Researcher: The target is a GCN5-related N-acetyltransferase from Arcanobacterium: MKSLDSCVPATIAGYSVRIPPVSWAGRIADFDRGAFGRDAWPESLWRDELGGAERTYLLLEDEPDPLRSLGEIVAVGGVSYYDDAEILTIAVSPHFRRRGIGHQLLAALLNIAEFYGANRAFLEVRAAHKGVQKMYADAGFRQIAVRKRYYSDDDAVVMLRES

The starting nanobody, numbered sequentially rather than by an antibody scheme, is: QVQLQESGGGLVQPGGSLRLSCAASGFTLGDYDMYWVRQAPEKGLEWVSTITANEGDTYYKDSVKGRFTVSRDNAKNTLYLQMNSLKPEDAAQYYCAAGLPRIIFRFRYRGQGTQVTVSS

Predicted starting complex, target first:
Amino acid sequence: MKSLDSCVPATIAGYSVRIPPVSWAGRIADFDRGAFGRDAWPESLWRDELGGAERTYLLLEDEPDPLRSLGEIVAVGGVSYYDDAEILTIAVSPHFRRRGIGHQLLAALLNIAEFYGANRAFLEVRAAHKGVQKMYADAGFRQIAVRKRYYSDDDAVVMLRES
Amino acid sequence: QVQLQESGGGLVQPGGSLRLSCAASGFTLGDYDMYWVRQAPEKGLEWVSTITANEGDTYYKDSVKGRFTVSRDNAKNTLYLQMNSLKPEDAAQYYCAAGLPRIIFRFRYRGQGTQVTVSS
Repeated sequence: MKSLDSCVPATIAGYSVRIPPVSWAGRIADFDRGAFGRDAWPESLWRDELGGAERTYLLLEDEPDPLRSLGEIVAVGGVSYYDDAEILTIAVSPHFRRRGIGHQLLAALLNIAEFYGANRAFLEVRAAHKGVQKMYADAGFRQIAVRKRYYSDDDAVVMLRES
Repeated sequence: QVQLQESGGGLVQPGGSLRLSCAASGFTLGDYDMYWVRQAPEKGLEWVSTITANEGDTYYKDSVKGRFTVSRDNAKNTLYLQMNSLKPEDAAQYYCAAGLPRIIFRFRYRGQGTQVTVSS
């Protein structure tokens, strides 16, 4: 039988990939603040997410040099699979952009969802974020709905991928 | 162990007021986007109000704007919905729900609900 570890690539774009322990919630929350500002998830929420069932987060790390205890976080992504899969977050550090990391991380998250039996994946993305929408379209997502200004200052595009 | 527990429902006459409470345990309510949704018999879930994580911006369905007020008390880990000028159309089972910031209308946790009945 395959295990979750066999579905997780050892590297993405030359960076180590791992499922982060709950004890890294503070480290990940700091990274998330850099990526999302006021929309970032705080450490207590990350603790809930990293410890929760039926979801998986992946962390990419630059290799630590011998004089440091930990490497630099390159990217974080997460997927849930309670029923259909849902992409919870994808963030790539500005220092490591334009290396195909977002696409490869998305593919790894979808493989995890497929391992747990999800044959559909959903996400929502801001209508104004056309580059992000194209990344998802290249991965086989298609637009299925638009949620007009429900309670935000932008529309949300709902996208679906069937495997 | 995560729980959301609604209370404060009941029977009220048209034009009356009720205050719903939703006590959270097992997570920090202020870290999440918090929702009030409702379901009338033989109808689907209908969004009523949202208060966002952190900065606490509030949003309302048009039909309740000006009559309902969502709020929270982070020290008590409790969400509230003040409902004024109630109409028969407001009668429903009311639920509170918690969702991750930046993922709209996806509920991580949902309560069991409290019944609001409006009749003369």

Modeller: All the structures and effects on binding here come from computed predictions, not from laboratory measurements.

Researcher: What does R102K do in the binder's CDR3?

Modeller: It gives a far poorer predicted binder. Arg102 forms a salt bridge with target Asp32, lies against Phe36 and Trp41, and hydrogen-bonds to Thr89 and the Asp39 backbone. Lysine only touches target Tyr151. Charge alone seems insufficient without arginine's flat, branched set of hydrogen-bond donors.

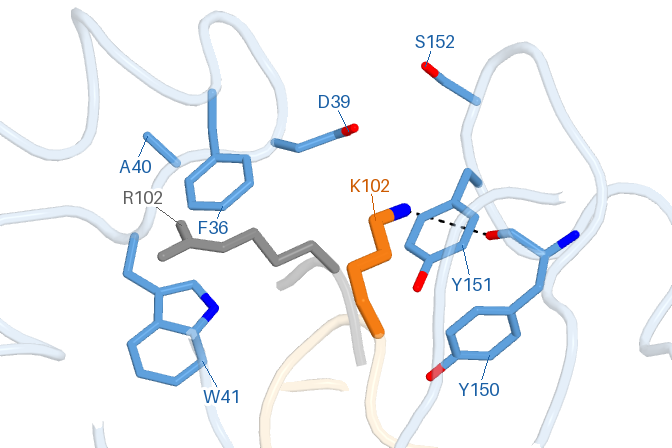
R102K near target Phe36, Asp39 and Trp41, with the old side chain gray, the new one orange and target residues blue. Throughout, dashed lines are the polar contacts of just the one model drawn; the text follows the consensus of the predictions, so the two can differ.

Researcher: And D57E in CDR2 with R108W in CDR3?

Modeller: That candidate is a far poorer predicted binder, with no reliable pose. Binder Asp57 only grazes target Arg38, whereas Arg108 pairs with target Glu49. Losing that salt bridge is a plausible cause, though the substitutions are not separated.

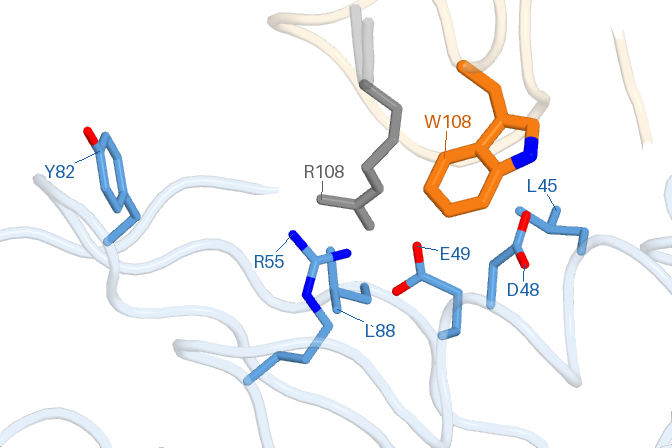
R108W beside target Glu49 and Arg55.

Researcher: What about I104P and F105I in CDR3?

Modeller: They make a poorer predicted binder. Ile104 and Phe105 originally rest on target Tyr151 and Tyr150 respectively. Proline now touches both rings, while Ile105 meets target Glu124, Arg147 and Val158. These added contacts do not explain the decline.

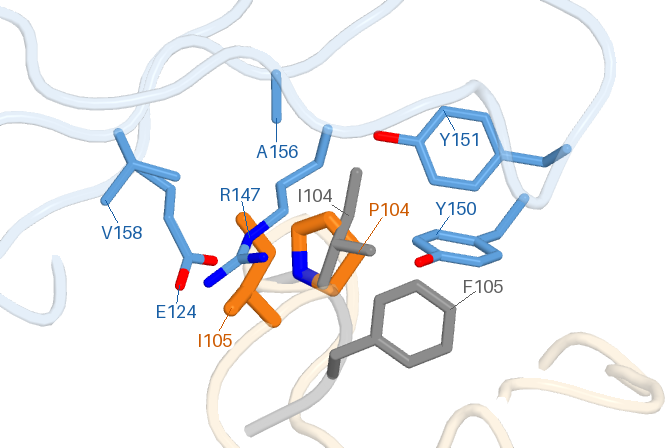
I104P and F105I among target Glu124, Arg147, Tyr150 and Tyr151.

Researcher: Suppose R108W comes with Y35F in CDR1.

Modeller: The result is a far poorer predicted binder that cannot be placed with confidence. Phenylalanine lacks the hydroxyl through which Tyr35 bonds to target Tyr151, and tryptophan cannot replace the salt bridge to target Glu49. Either loss could matter.

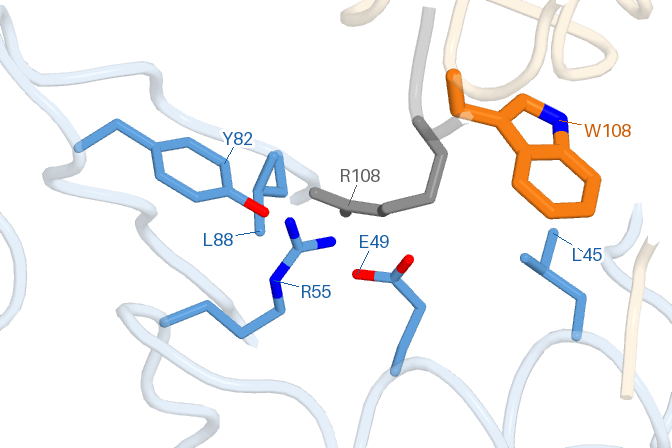
R108W with target Leu45, Glu49 and Arg55.

Researcher: How do D31Y in CDR1 and L100K in CDR3 fare?

Modeller: This is a far poorer predicted binder, and its pose is uncertain. Asp31 hydrogen-bonds to Ser44 on a target helix, and Leu100 nestles against target Trp41, Leu45 and Glu49. A bulky ring may crowd the first site, and a charge may suit the largely nonpolar second one badly.

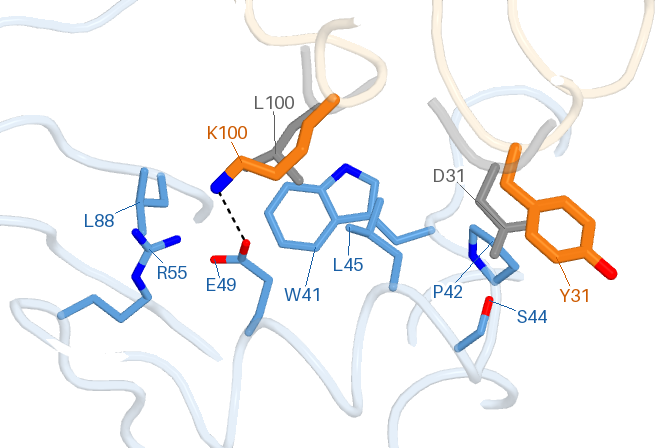
D31Y and L100K near target Trp41, Ser44 and Leu45.

Researcher: What follows from D31H with R102Y?

Modeller: A far poorer predicted binder, lacking a dependable pose. Tyrosine cannot reproduce Arg102's salt bridge to target Asp32, though histidine may also disturb the contact with target Ser44.

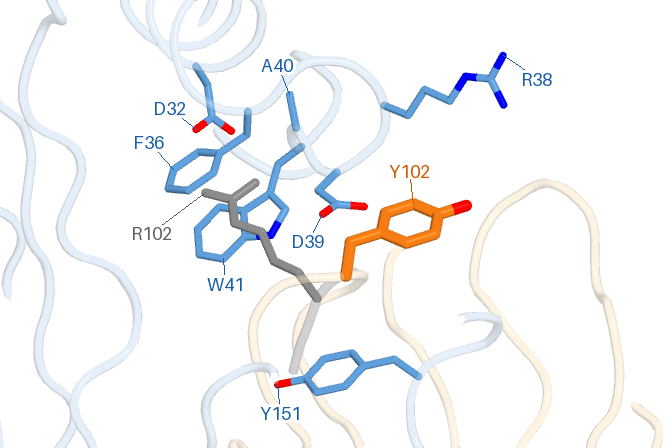
R102Y near target Asp32, Phe36 and Trp41.

Researcher: And F105I alone?

Modeller: It too is a poorer predicted binder. Residue 105 again trades target Tyr150 for Glu124, Arg147 and Val158, and binder Glu55 loses its salt bridge to target Arg38. Isoleucine is thus unfavorable without the neighboring proline, perhaps because an aromatic ring fits better.

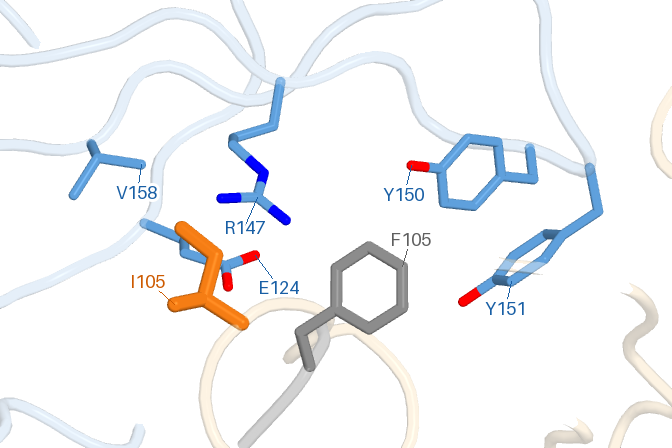
F105I with target Glu124, Arg147, Tyr150 and Val158.

Researcher: What happens with I103V and R106T in CDR3?

Modeller: They give a better predicted binder, which becomes the working design. Val103 keeps isoleucine's contacts with target Glu86 and Leu88 and adds a backbone hydrogen bond to Tyr150. Thr106 replaces a salt bridge to target Glu86 with hydrogen bonds, including one through its backbone. Binder Arg102 and Ile104 also gain backbone bonds, and Phe105 shifts onto target Glu86, Phe122 and Val158. Together, the smaller side chains may let the loop settle closer.

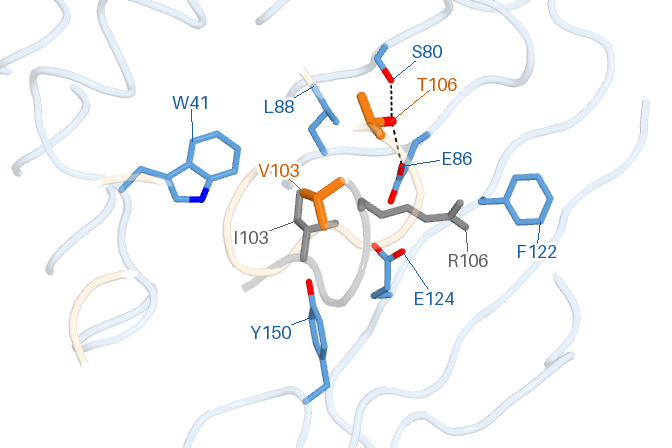
I103V and R106T near target Ser80, Glu86, Leu88 and Tyr150.

Researcher: From there, what do F105N and R108W do?

Modeller: The candidate is a far poorer predicted binder with no trustworthy placement. It gives up both the ring lying against target Phe122 and Val158 and the charge paired with target Glu49, so the blame cannot be divided.

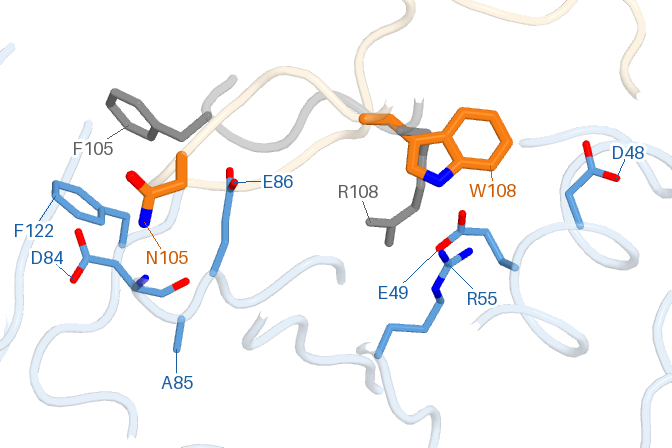
F105N and R108W overlaid on the earlier design's pose, near target Glu49, Glu86 and Phe122.

Researcher: How about L100F with R108M?

Modeller: Again a far poorer predicted binder, with its position unresolved. Methionine is long like arginine but offers target Glu49 no charge, and phenylalanine may be too large for leucine's place by target Trp41 and Leu45.

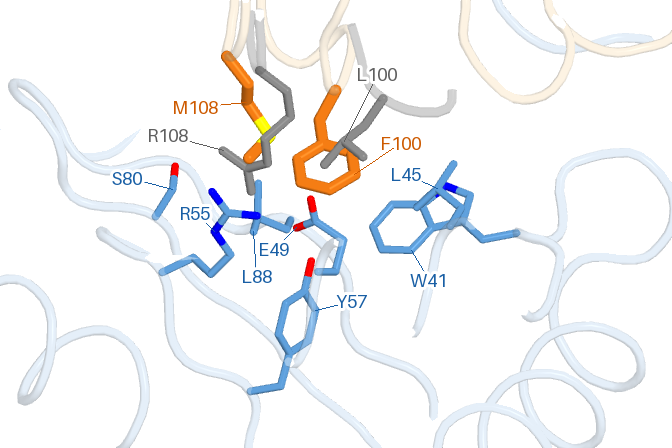
L100F and R108M overlaid on the earlier design's pose, near target Trp41, Leu45 and Glu49.

Researcher: What does R108E do by itself?

Modeller: That one substitution makes a far poorer predicted binder, without a convincing pose. Arg108 sits near target Arg55 as well as Glu49, so either charge might seem reasonable. The result suggests that pairing with Glu49 outweighs repulsion from Arg55.

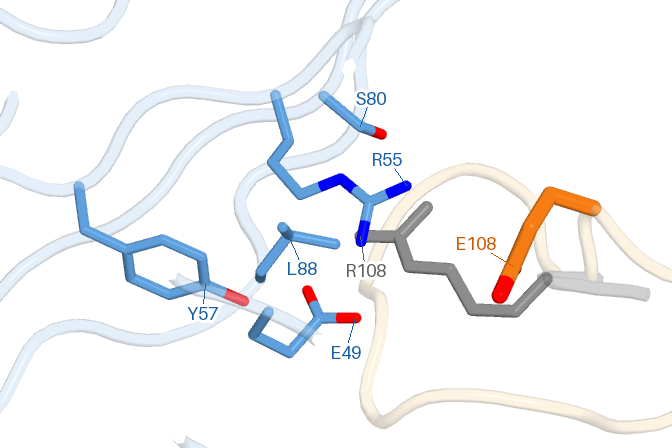
R108E overlaid on the earlier design's pose, beside target Glu49 and Arg55.

Researcher: And Y32I in CDR1 with R102W?

Modeller: A far poorer predicted binder results, and its new contacts are uncertain. Isoleucine cannot make Tyr32's hydrogen bond to target Asp48. Tryptophan is flat, but probably cannot sustain Arg102's polar network with target Asp32, Asp39 and Thr89.

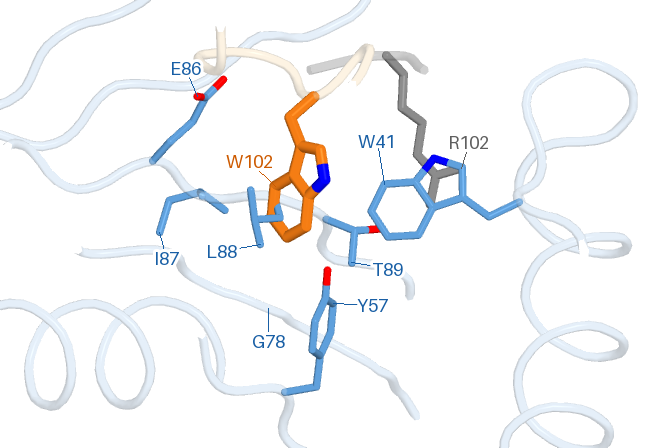
R102W overlaid on the earlier design's pose, near target Trp41, Leu88 and Thr89.

Researcher: What about T28I in CDR1?

Modeller: It yields a better predicted binder and joins the working design. Threonine has no consistent target contact, and isoleucine only brushes target Ser44, so the contacts offer little explanation.

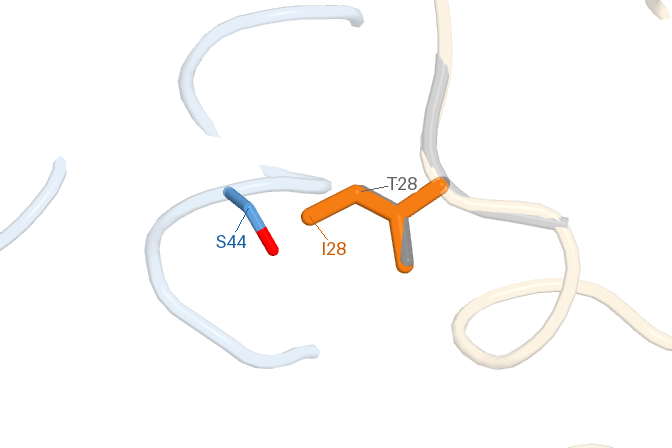
T28I beside target Ser44.

Researcher: How does Y59Q in CDR2 do with T106V?

Modeller: The pair makes a better predicted binder, and both are carried forward. Neither residue at 59 steadily touches the target. Valine exchanges threonine's hydrogen bonds to target Glu86 for packing against Glu86 and Leu88, while binder Ile104 and Phe105 lose backbone bonds to that glutamate. Nonpolar packing may suit this strand better, although Gln59 could contribute indirectly.

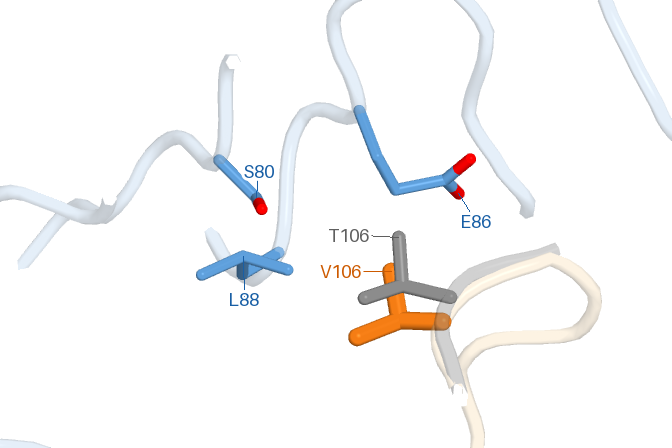
T106V with target Ser80, Glu86 and Leu88.

Researcher: What comes of D31V and L100Y?

Modeller: They produce a far poorer predicted binder. Val31 still touches target Pro42 and Leu45 but loses aspartate's hydrogen bonds. Tyr100 adds bonds to target Glu49 and Arg55 and reaches Leu88, yet binder Val103 loses contact with target Glu86 and Leu88. The larger ring may gain its contacts by displacing the loop.

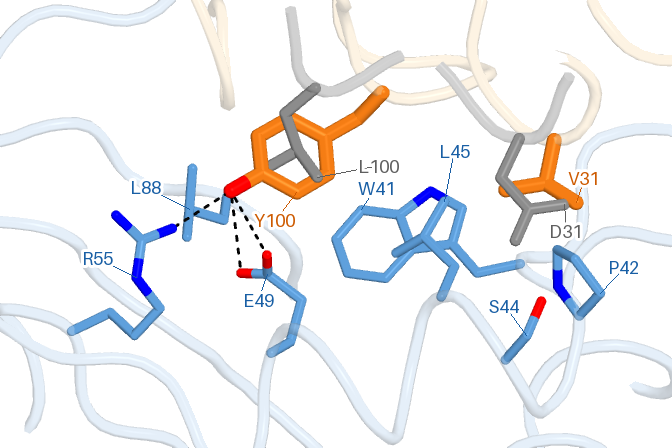
D31V and L100Y near target Ser44, Leu45, Glu49 and Arg55.

Researcher: And D31S alone?

Modeller: It is a poorer predicted binder. Serine keeps the bond to target Ser44 and removes a like charge near Asp48, but loses the Pro42 contact and the bond to Leu45's backbone. Aspartate's fuller fit against the helix appears worth the repulsion.

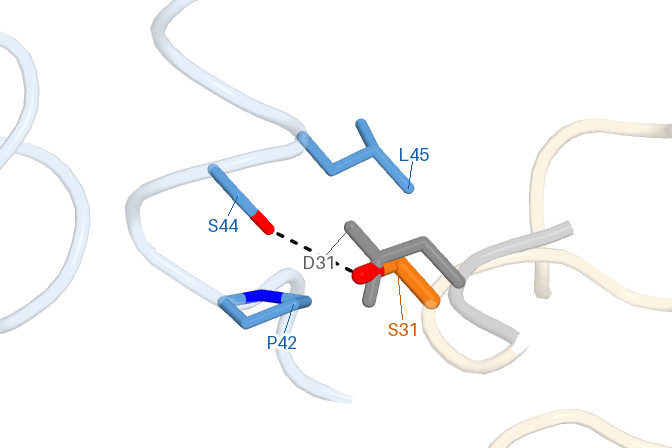
D31S with target Pro42, Ser44 and Leu45.

Researcher: What if V103I and V106T restore earlier residues?

Modeller: That leaves a poorer predicted binder. Ile103 makes the same contacts as valine, while Thr106 hydrogen-bonds to target Glu86 instead of packing against it and Leu88. This agrees with a preference for valine at 106, without isolating it.

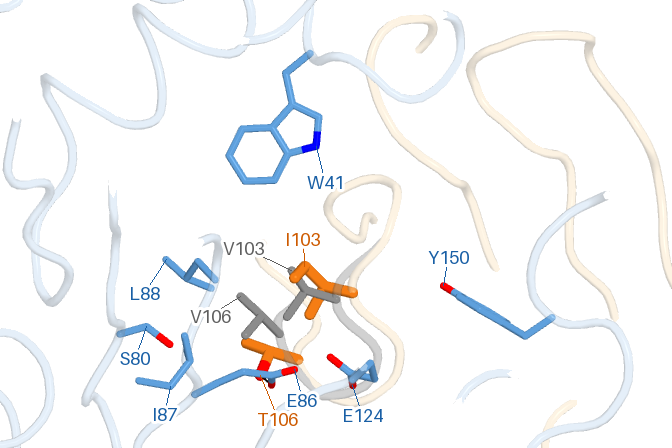
V103I and V106T near target Glu86, Leu88 and Tyr150.

Researcher: And V103I with F105P?

Modeller: This candidate is a far poorer predicted binder. Proline loses Phe105's contacts with target Glu86, Phe122 and Val158, and Ile103 retains only target Leu88. Backbone bonds to target Tyr150 and Glu124 also disappear. Since Ile103 keeps its contacts in the previous candidate, proline's constrained backbone is the likelier cause.

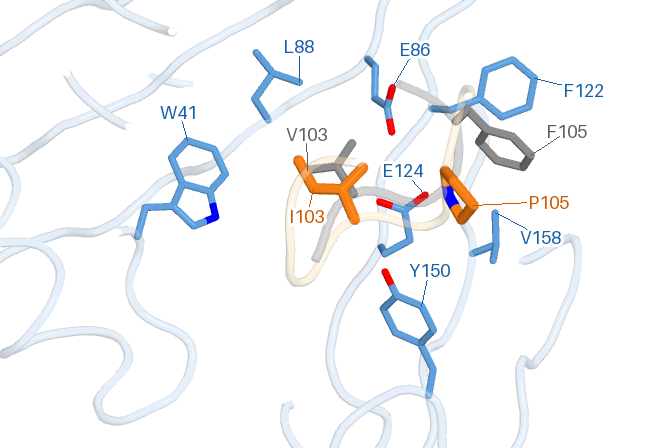
V103I and F105P among target Glu86, Leu88, Phe122 and Val158.

Researcher: Which design ranks highest overall?

Modeller: The working design with T28I, Y59Q, I103V and R106V, a far better predicted binder than the start, with a confidently modelled interface: QVQLQESGGGLVQPGGSLRLSCAASGFILGDYDMYWVRQAPEKGLEWVSTITANEGDTQYKDSVKGRFTVSRDNAKNTLYLQMNSLKPEDAAQYYCAAGLPRVIFVFRYRGQGTQVTVSS

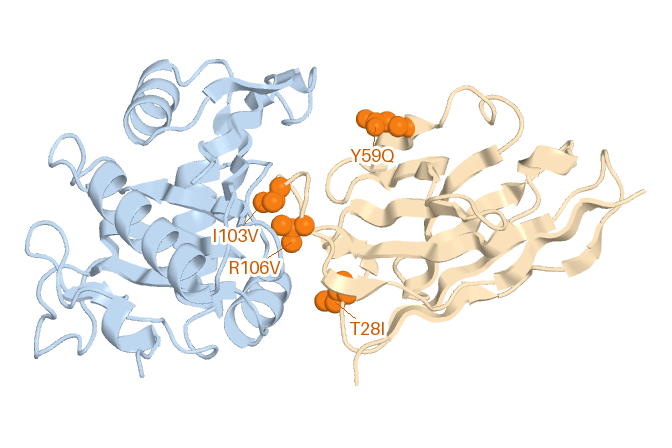
The final complex, with the target pale blue, the binder pale orange and side chains that differ from the start as orange spheres.

Researcher: What does this target want from a binder?

Modeller: The predictions favor an interface carried by CDR3, with two arginines supported by single substitutions: Arg102 for the site around target Asp32, Phe36 and Trp41, and Arg108 for target Glu49. Around them they favor nonpolar side chains of the right size: Leu100 and Pro101 against target Trp41 and Leu45, compact valines at 103 and 106 against target Glu86 and Leu88, Ile104 by target Glu124, and aromatic Phe105 against target Phe122 and Val158.

In CDR1, Asp31 and Tyr32 supply hydrogen bonds to target Ser44 and Asp48, and isoleucine is preferred at 28 for unclear reasons. In CDR2, Glu55 pairs with target Arg38. The predictions argue against replacing either CDR3 arginine, Asp31 or Phe105. On the weaker evidence of paired substitutions, they also disfavor bulk or charge at 100 and proline at 104 or 105.